# Designing an antibody Fv against a DUF7683 domain-containing protein

Target, a DUF7683 domain-containing protein from Bacteroidota: METEVQRLISWFDKETDSLISEYNIEVLISLDELKTIFDPYPDDPLMYMVYDISPEIGVSLNKYFPFSFDFEKYSYQLDCFTAGT

Starting Fv, numbered sequentially along its heavy (H:) and light (L:) chains: VH: DVQLQESGPSLVKPSQTLSLTCSVTGDSITKRYWSWIRKFPGNRLEYMGYVAPDGKAKYNPSLKSRISITRDTSKNQYYLDLNSVTTEDTATYYCANLYFAYWGQGTLVTVSA VL: DIVLTQSPATLSVTPGNSVSLSCRASQSIRGRLHWYQQKSHESPRLLIKATSLLESGIPSRFSGSGSGTDFTLSINSVETEDFGMYFCQQYLTRRRTFGGGTKLEIK

The predicted pose of the binder on its target:
Amino acid sequence: METEVQRLISWFDKETDSLISEYNIEVLISLDELKTIFDPYPDDPLMYMVYDISPEIGVSLNKYFPFSFDFEKYSYQLDCFTAGT
Amino acid sequence: DVQLQESGPSLVKPSQTLSLTCSVTGDSITKRYWSWIRKFPGNRLEYMGYVAPDGKAKYNPSLKSRISITRDTSKNQYYLDLNSVTTEDTATYYCANLYFAYWGQGTLVTVSA
Amino acid sequence: DIVLTQSPATLSVTPGNSVSLSCRASQSIRGRLHWYQQKSHESPRLLIKATSLLESGIPSRFSGSGSGTDFTLSINSVETEDFGMYFCQQYLTRRRTFGGGTKLEIK
Repeated sequence: METEVQRLISWFDKETDSLISEYNIEVLISLDELKTIFDPYPDDPLMYMVYDISPEIGVSLNKYFPFSFDFEKYSYQLDCFTAGT
Repeated sequence: DVQLQESGPSLVKPSQTLSLTCSVTGDSITKRYWSWIRKFPGNRLEYMGYVAPDGKAKYNPSLKSRISITRDTSKNQYYLDLNSVTTEDTATYYCANLYFAYWGQGTLVTVSA
Repeated sequence: DIVLTQSPATLSVTPGNSVSLSCRASQSIRGRLHWYQQKSHESPRLLIKATSLLESGIPSRFSGSGSGTDFTLSINSVETEDFGMYFCQQYLTRRRTFGGGTKLEIK
């Protein structure tokens, strides 16, 4: 059965590991487009796991939507959770 | 198919260094985060730390002064060193990717005089 | 640290019946919770990702739900291969923490 999900960028302060904020990107980029950008785990075909966003991945994401990355200060990841909860 | 296998001694004396190896097949060690977890005799699981794709490691603060996690990319292996062990470090040690989708078999390490 | 409290510590069930296992977090973890199964002499096995997302290859009798601080693993019509330990684990913070586990055993 298909599960509705929301995908977002989460970022953390590199010194404290504190979550700073999240940005929902579900309507900005498709799963197929995400698969072309990330190297998904072989057994995670729907990309439900967490994936780190490198500067190179950040450049690729910016082809689909604007986002101001600051990799000196923050670490970024792609996150996924169930929609409507 | 990703597989992880722990190896190392099963018995370590108090005050010595516990050293374990995780051999990874089916995935490149430089592309993922790789972690160590241990399970104590009471079934409690404790996350110990990880090594990142860039080779930097982060540790559970409770172990920070005693733990080192390193890797050898040419062998596709990563390592745990836990210094100054006591009997309280007796546990089954697992290697696993950071998100815990792949686990090794586990290896029991007993710390005993 | 984020503390995860699992209850009950032991749950006895007759095969064919359904059960629910509880995991409560000391603060909101915003759905960042995985469930693991560990059978005797085996490594932990990922069952449920992100509160409710079933891992590939896991039988549909397993399901997860919850939000905020309260999470539930449900097993519909328990089978004999389901007995063992079940752990929850939060991933909101990079310092992962595990619950104390629930032992599912035959009644």

All structures and changes in binding below were computed, not measured.

## The light-chain loops and CDR-H3

The first variant changed L:Ser56 to Gly and L:Leu92 to Ile. The serine had grazed target Asp43, and the leucine had rested on Leu19 (target residues carry no prefix). Predicted affinity was essentially unchanged, so the starting design remained the baseline. Glycine made no lasting contact, while the similarly hydrophobic isoleucine still covered Leu19.

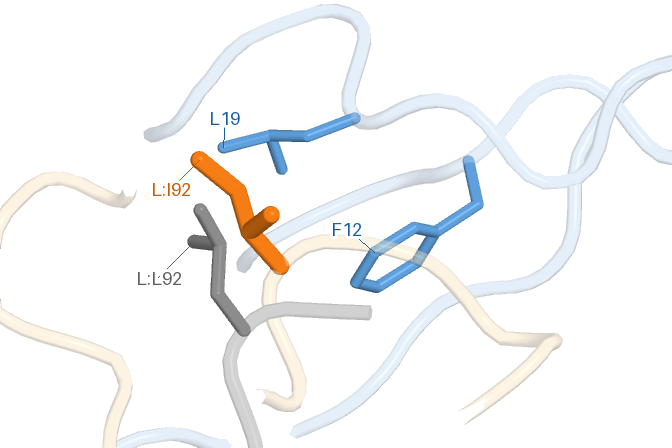
L:Leu92 to Ile near Phe12 and Leu19, with the old side chain gray, the new one orange and target residues blue. Here and below, any dashes link polar atoms that lie close in one sampled model; only those that persist from model to model count as bonds in the text.

Next came H:Tyr99 to Phe, H:Tyr102 to Phe and L:Arg32 to Ile. The originals had, respectively, packed against Val50, hydrogen-bonded to Asp43, and formed salt bridges with Glu22 and Asp79. The combination was predicted to weaken binding. No reliable pose emerged, though removing polar partners from an acidic surface was a plausible cause.

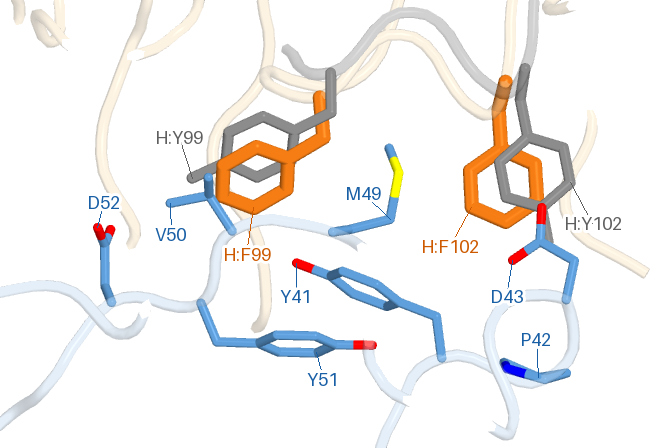
H:Tyr99 to Phe and H:Tyr102 to Phe, with Asp43, Val50 and Asp52.

Changing L:Glu55 to Met replaced a CDR-L2 carboxylate that lay close to Asp43. Predicted affinity increased greatly, and this variant became the baseline. Methionine settled against Tyr48 and Met49, probably exchanging charge repulsion for hydrophobic contact. Nearby, L:Lys49 switched its salt bridge from Asp44 to Asp79.

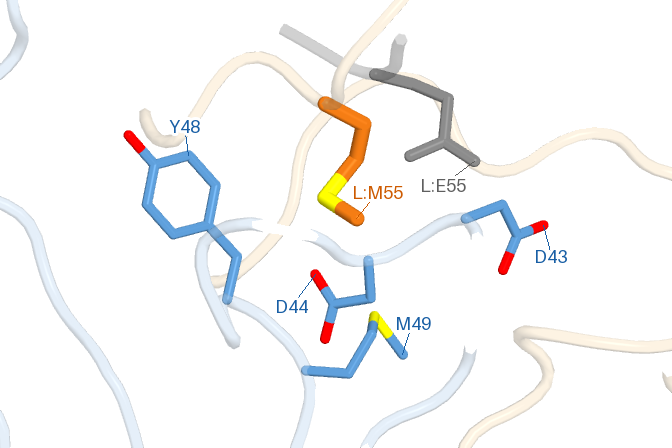
L:Glu55 to Met, with Asp43, Asp44, Tyr48 and Met49.

Another variant combined H:Tyr50 to Asp, L:Lys49 to Tyr and L:Leu53 to Tyr. H:Tyr50 had only brushed Asp17, whereas the lysine had bound Asp79 and the backbones of Tyr48 and Cys80, and the leucine had contacted Tyr48, Cys80 and Thr82. It was predicted to bind much worse. Its pose was uncertain, but the lost salt bridge, added bulk or an acid near Asp17 could each have contributed.

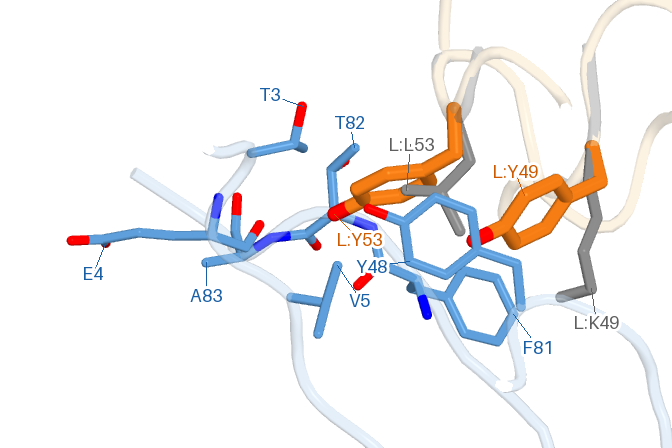
L:Leu53 to Tyr and L:Lys49 to Tyr, overlaid on the earlier design's pose near Tyr48, Phe81 and Thr82.

## Around Tyr41, Val50 and Asp79

The heavy chain then received H:Tyr33 to Gln and H:Phe100 to Ala. The tyrosine had leaned on Asp52; the phenylalanine had no persistent target contact. The pair was predicted to strengthen binding and joined the baseline. Glutamine scarcely reached Asp52, but alanine packed against Tyr41. Smaller side chains may have allowed a closer approach, though neither was tested alone.

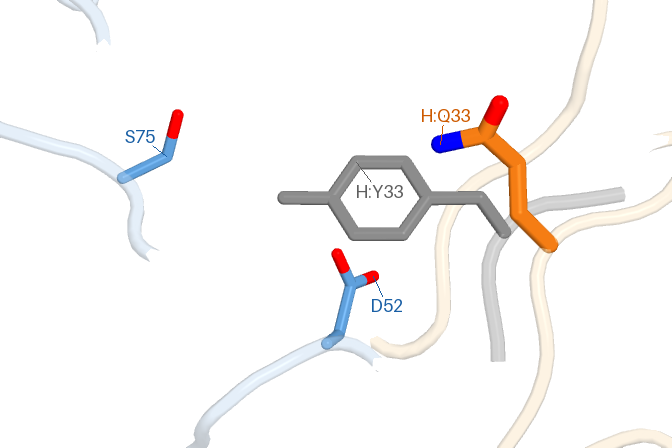
H:Tyr33 to Gln, with Asp52 and Ser75.

Changing L:Tyr91 to Phe removed one hydroxyl from a CDR-L3 residue that had packed against Val50 and Asp79 and hydrogen-bonded to the latter. Predicted affinity decreased sharply. The ring now contacted Phe81 instead, suggesting that the hydroxyl had both satisfied Asp79 and held the ring in place.

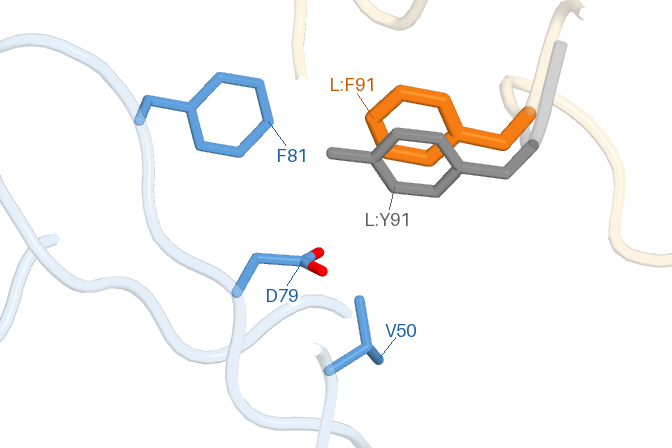
L:Tyr91 to Phe, with Val50, Asp79 and Phe81.

L:Tyr91 to Phe recurred alongside H:Tyr99 to Ser and L:Leu92 to Phe. In the baseline, L:Tyr91 bound Asp79, L:Leu92 covered Leu19, and H:Tyr99 held Val50 through packing and a backbone hydrogen bond while also bonding to Asp52 and Gln77. This variant was predicted to bind worse. The Val50 backbone bond and Leu19 contact survived, but the three side-chain hydrogen bonds vanished, a likely cost.

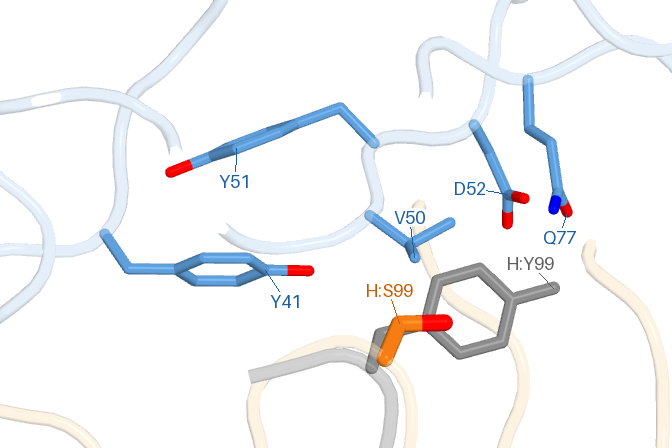
H:Tyr99 to Ser, with Val50, Asp52 and Gln77.

## The strand around Phe81 and Thr82

H:Ala101 to Asp and L:Gly31 to Arg altered residues that had only skimmed Met49 and Phe81, respectively. Predicted binding stayed about level, and the baseline stood. Aspartate remained marginal, while arginine lay against Phe81 and bonded to the Thr82 backbone. Losses elsewhere, including the bond from H:Tyr99 to Asp52, may have offset those gains.

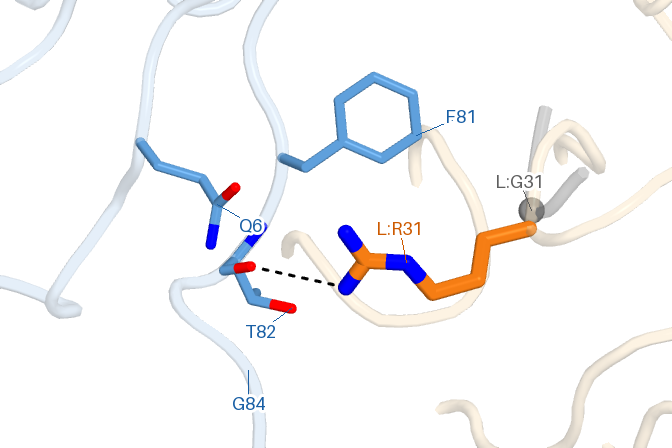
L:Gly31 to Arg, with Phe81 and Thr82.

L:Gly31 to Arg was then paired with L:Leu53 to Ile, replacing the glycine beside Phe81 and a leucine resting on Tyr48 and Thr82. Predicted affinity decreased. Yet arginine again bound Thr82, and isoleucine additionally reached Val5, Cys80 and Phe81. These contacts did not explain the result, although L:Met55 lost touch with Tyr48.

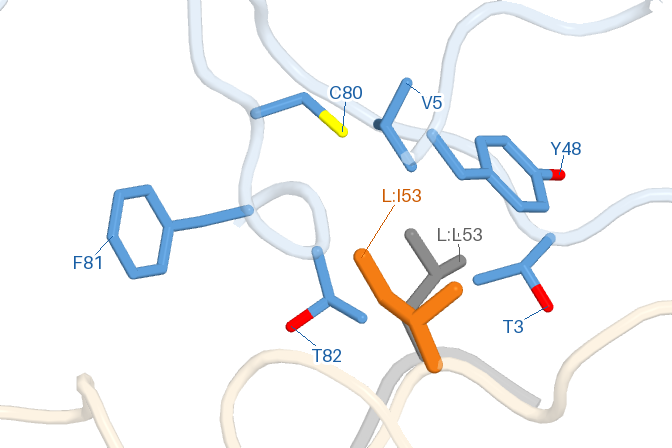
L:Leu53 to Ile, with Val5, Tyr48, Cys80, Phe81 and Thr82.

The following variant carried H:Pro53 to Asp, L:Leu53 to Arg and L:Leu92 to Ile. Proline had sat at the edge of Asp52, L:Leu53 on Tyr48 and Thr82, and L:Leu92 on Leu19. Together the changes were predicted to weaken binding considerably. The new aspartate faced the like charge of Asp52, and arginine kept only Tyr48. Both were likelier causes than the previously tolerated isoleucine, which still covered Leu19.

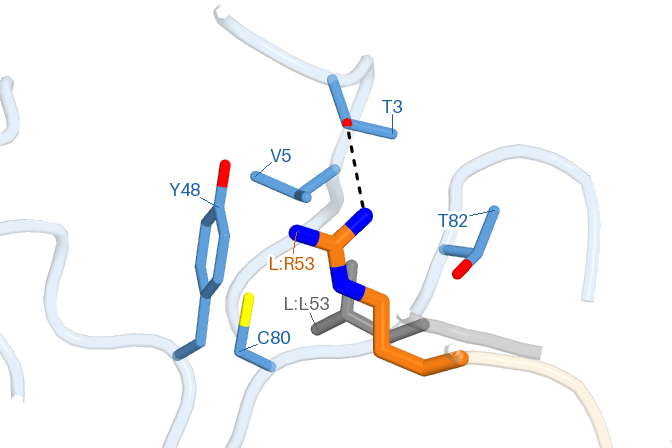
L:Leu53 to Arg, with Val5, Tyr48 and Thr82.

L:Gly31 to Ser, L:Arg32 to Tyr and L:Ala50 to Val came together. All three originals had bordered Phe81, with arginine also hydrogen-bonding to Ser10 and pairing with Glu22. The design was predicted to bind worse. Serine grazed Thr85, valine stayed on Phe81, and tyrosine contacted Leu19, Glu22 and Phe81. Its neutral hydrogen bond to Glu22 was perhaps a poor substitute for the salt bridge.

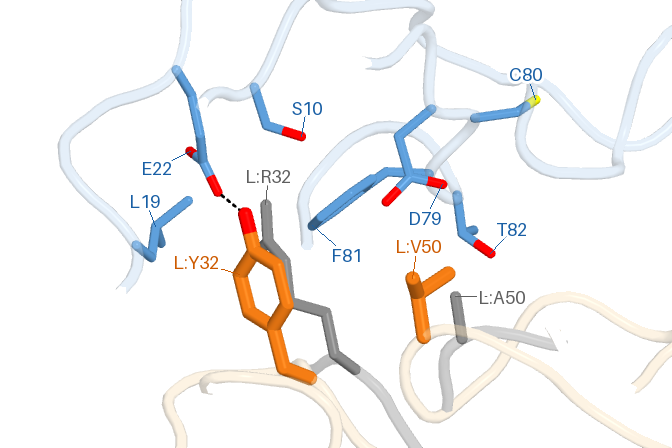
L:Arg32 to Tyr and L:Ala50 to Val, with Ser10, Glu22 and Phe81.

## The CDR3 loops and their surroundings

One variant changed H:Tyr99 to Val, L:Leu53 to Lys and L:Tyr91 to Ser. Their main partners had been Val50, Asp52 and Gln77 for H:Tyr99, Tyr48 and Thr82 for L:Leu53, and Val50 and Asp79 for L:Tyr91. Predicted affinity decreased steeply. Valine retained only Val50 packing, lysine only Tyr48, and serine just brushed Phe12, so the cost was probably shared.

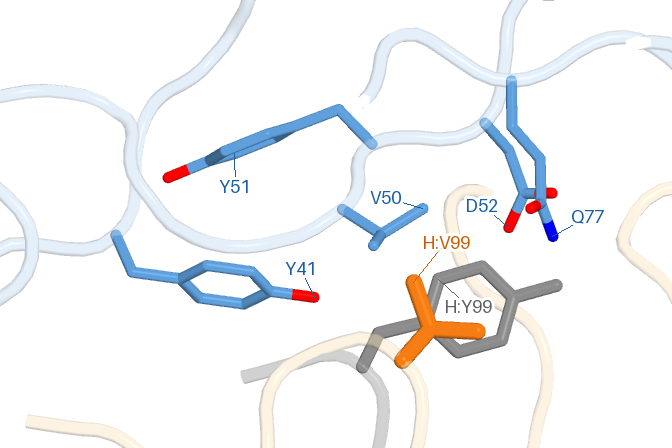
H:Tyr99 to Val, with Val50, Asp52 and Gln77.

H:Tyr99 to His was combined with H:Tyr102 to Asn and L:Arg94 to Tyr. H:Tyr99 had the same partners as before, H:Tyr102 had engaged Tyr41 and Asp43, and L:Arg94 had touched Asp17 and bound Asp52 and Ser75. This set was predicted to strengthen binding and became the baseline. Histidine preserved the Val50 contacts and Asp52 bond, asparagine hydrogen-bonded to Asp43, and tyrosine kept only Asp17. H:Asp27 newly reached Pro42 and H:Ala100 reached Met49, suggesting that compact polar residues seated the heavy chain better, though no change was isolated.

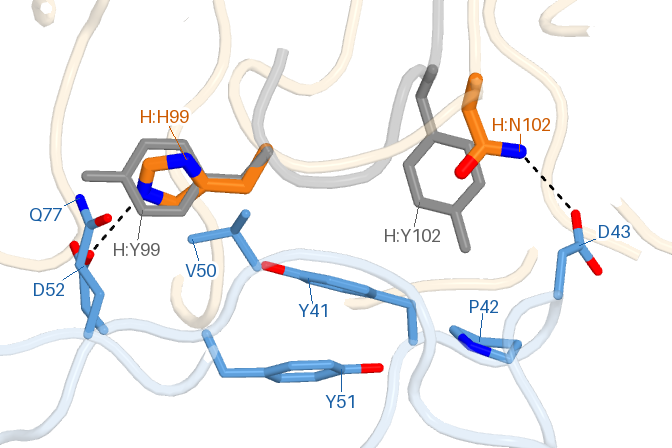
H:Tyr99 to His and H:Tyr102 to Asn, with Asp43, Val50 and Asp52.

L:Tyr94 to Glu then replaced the ring lying against Asp17. Predicted affinity hardly moved, and tyrosine stayed. Glutamate bonded to Asp17 through its own backbone, while H:Lys58 lost its salt bridge there. This position appeared tolerant, even of an acid.

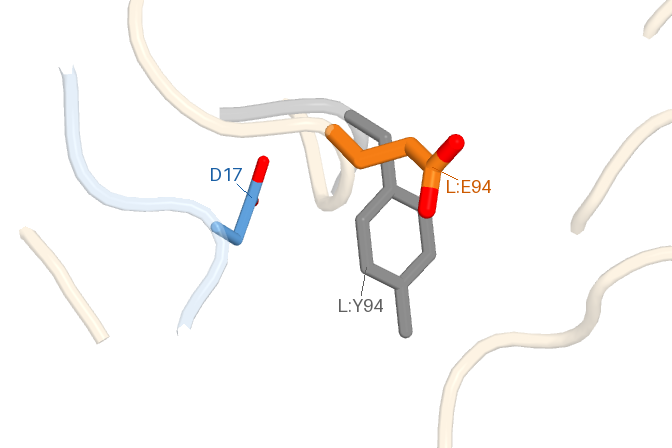
L:Tyr94 to Glu, with Asp17.

H:Ala100 to Trp and L:Leu53 to Gly altered an alanine touching Tyr41 and Met49 and a leucine touching Tyr48, Cys80 and Thr82. The result was predicted to bind far worse. Tryptophan spread across Tyr41, Pro42 and Asp43 but left Met49, and several CDR-H1 contacts disappeared; glycine barely reached Thr82. Crowding at one site and a gap at the other were plausible causes.

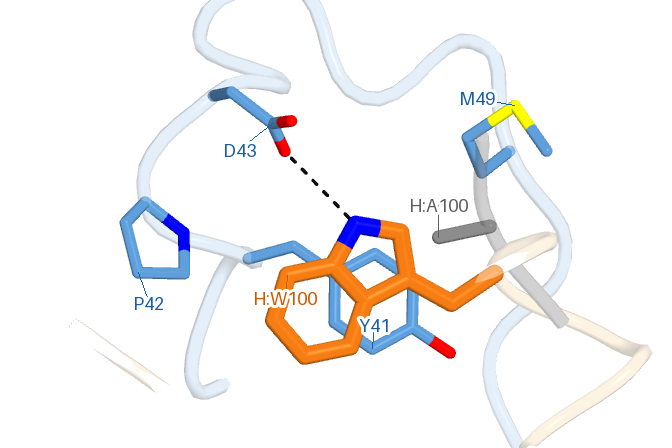
H:Ala100 to Trp, with Tyr41, Pro42, Asp43 and Met49.

H:His99 to Asn and H:Ala100 to Leu replaced the histidine bound to Val50 and Asp52 and the alanine beside Tyr41 and Met49. These changes were predicted to weaken binding. Asparagine contacted Tyr41, Met49 and Val50 but not Asp52, and leucine found no stable partner, again suggesting that position 100 had little room.

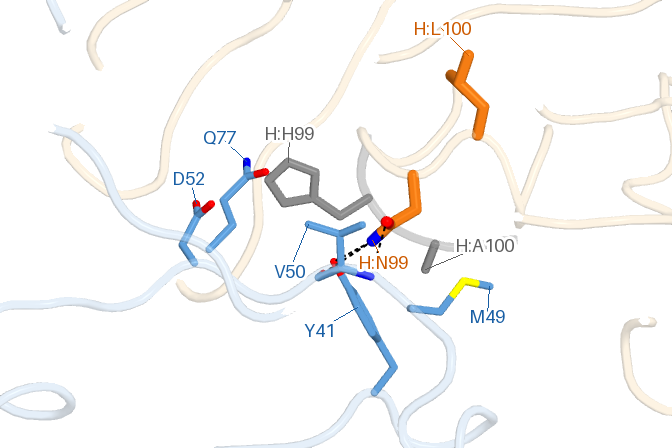
H:His99 to Asn and H:Ala100 to Leu, with Tyr41, Met49, Val50 and Asp52.

## What the target wants from a binder

The best design carried H:Gln33, H:His99, H:Ala100, H:Asn102, L:Met55 and L:Tyr94. It had a confidently modelled interface and was predicted to bind far better than the start.

Final sequence: VH: DVQLQESGPSLVKPSQTLSLTCSVTGDSITKRQWSWIRKFPGNRLEYMGYVAPDGKAKYNPSLKSRISITRDTSKNQYYLDLNSVTTEDTATYYCANLHAANWGQGTLVTVSA VL: DIVLTQSPATLSVTPGNSVSLSCRASQSIRGRLHWYQQKSHESPRLLIKATSLLMSGIPSRFSGSGSGTDFTLSINSVETEDFGMYFCQQYLTYRRTFGGGTKLEIK

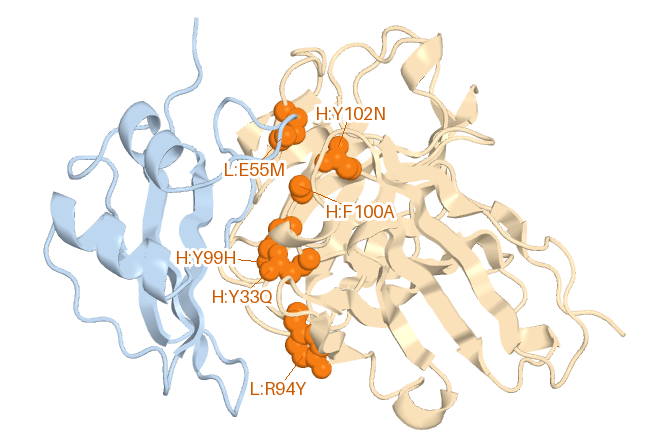
The whole final complex, with the target pale blue, the binder pale orange and side chains that differ from the start as orange spheres.

Most clearly, through single changes, the predictions favored hydrophobic methionine at L:55 against Met49 and tyrosine at L:91, with its hydroxyl on Asp79.

Combined changes gave less certain support to histidine at H:99 for Val50 and Asp52, a small residue at H:100 against Tyr41 and Met49, and compact amides at H:33 and H:102 for Asp52 and Asp43. They also favored keeping the positive charges of L:Arg32 and L:Lys49 opposite Glu22 and Asp79. Leucine suited L:53, where every variant with a replacement was predicted to bind worse, whereas L:92 and L:94 allowed some variation.

The predictions argued against acids at L:55 and probably H:53, bulk at H:100, and sacrificing well-placed polar bonds merely to gain more contacts.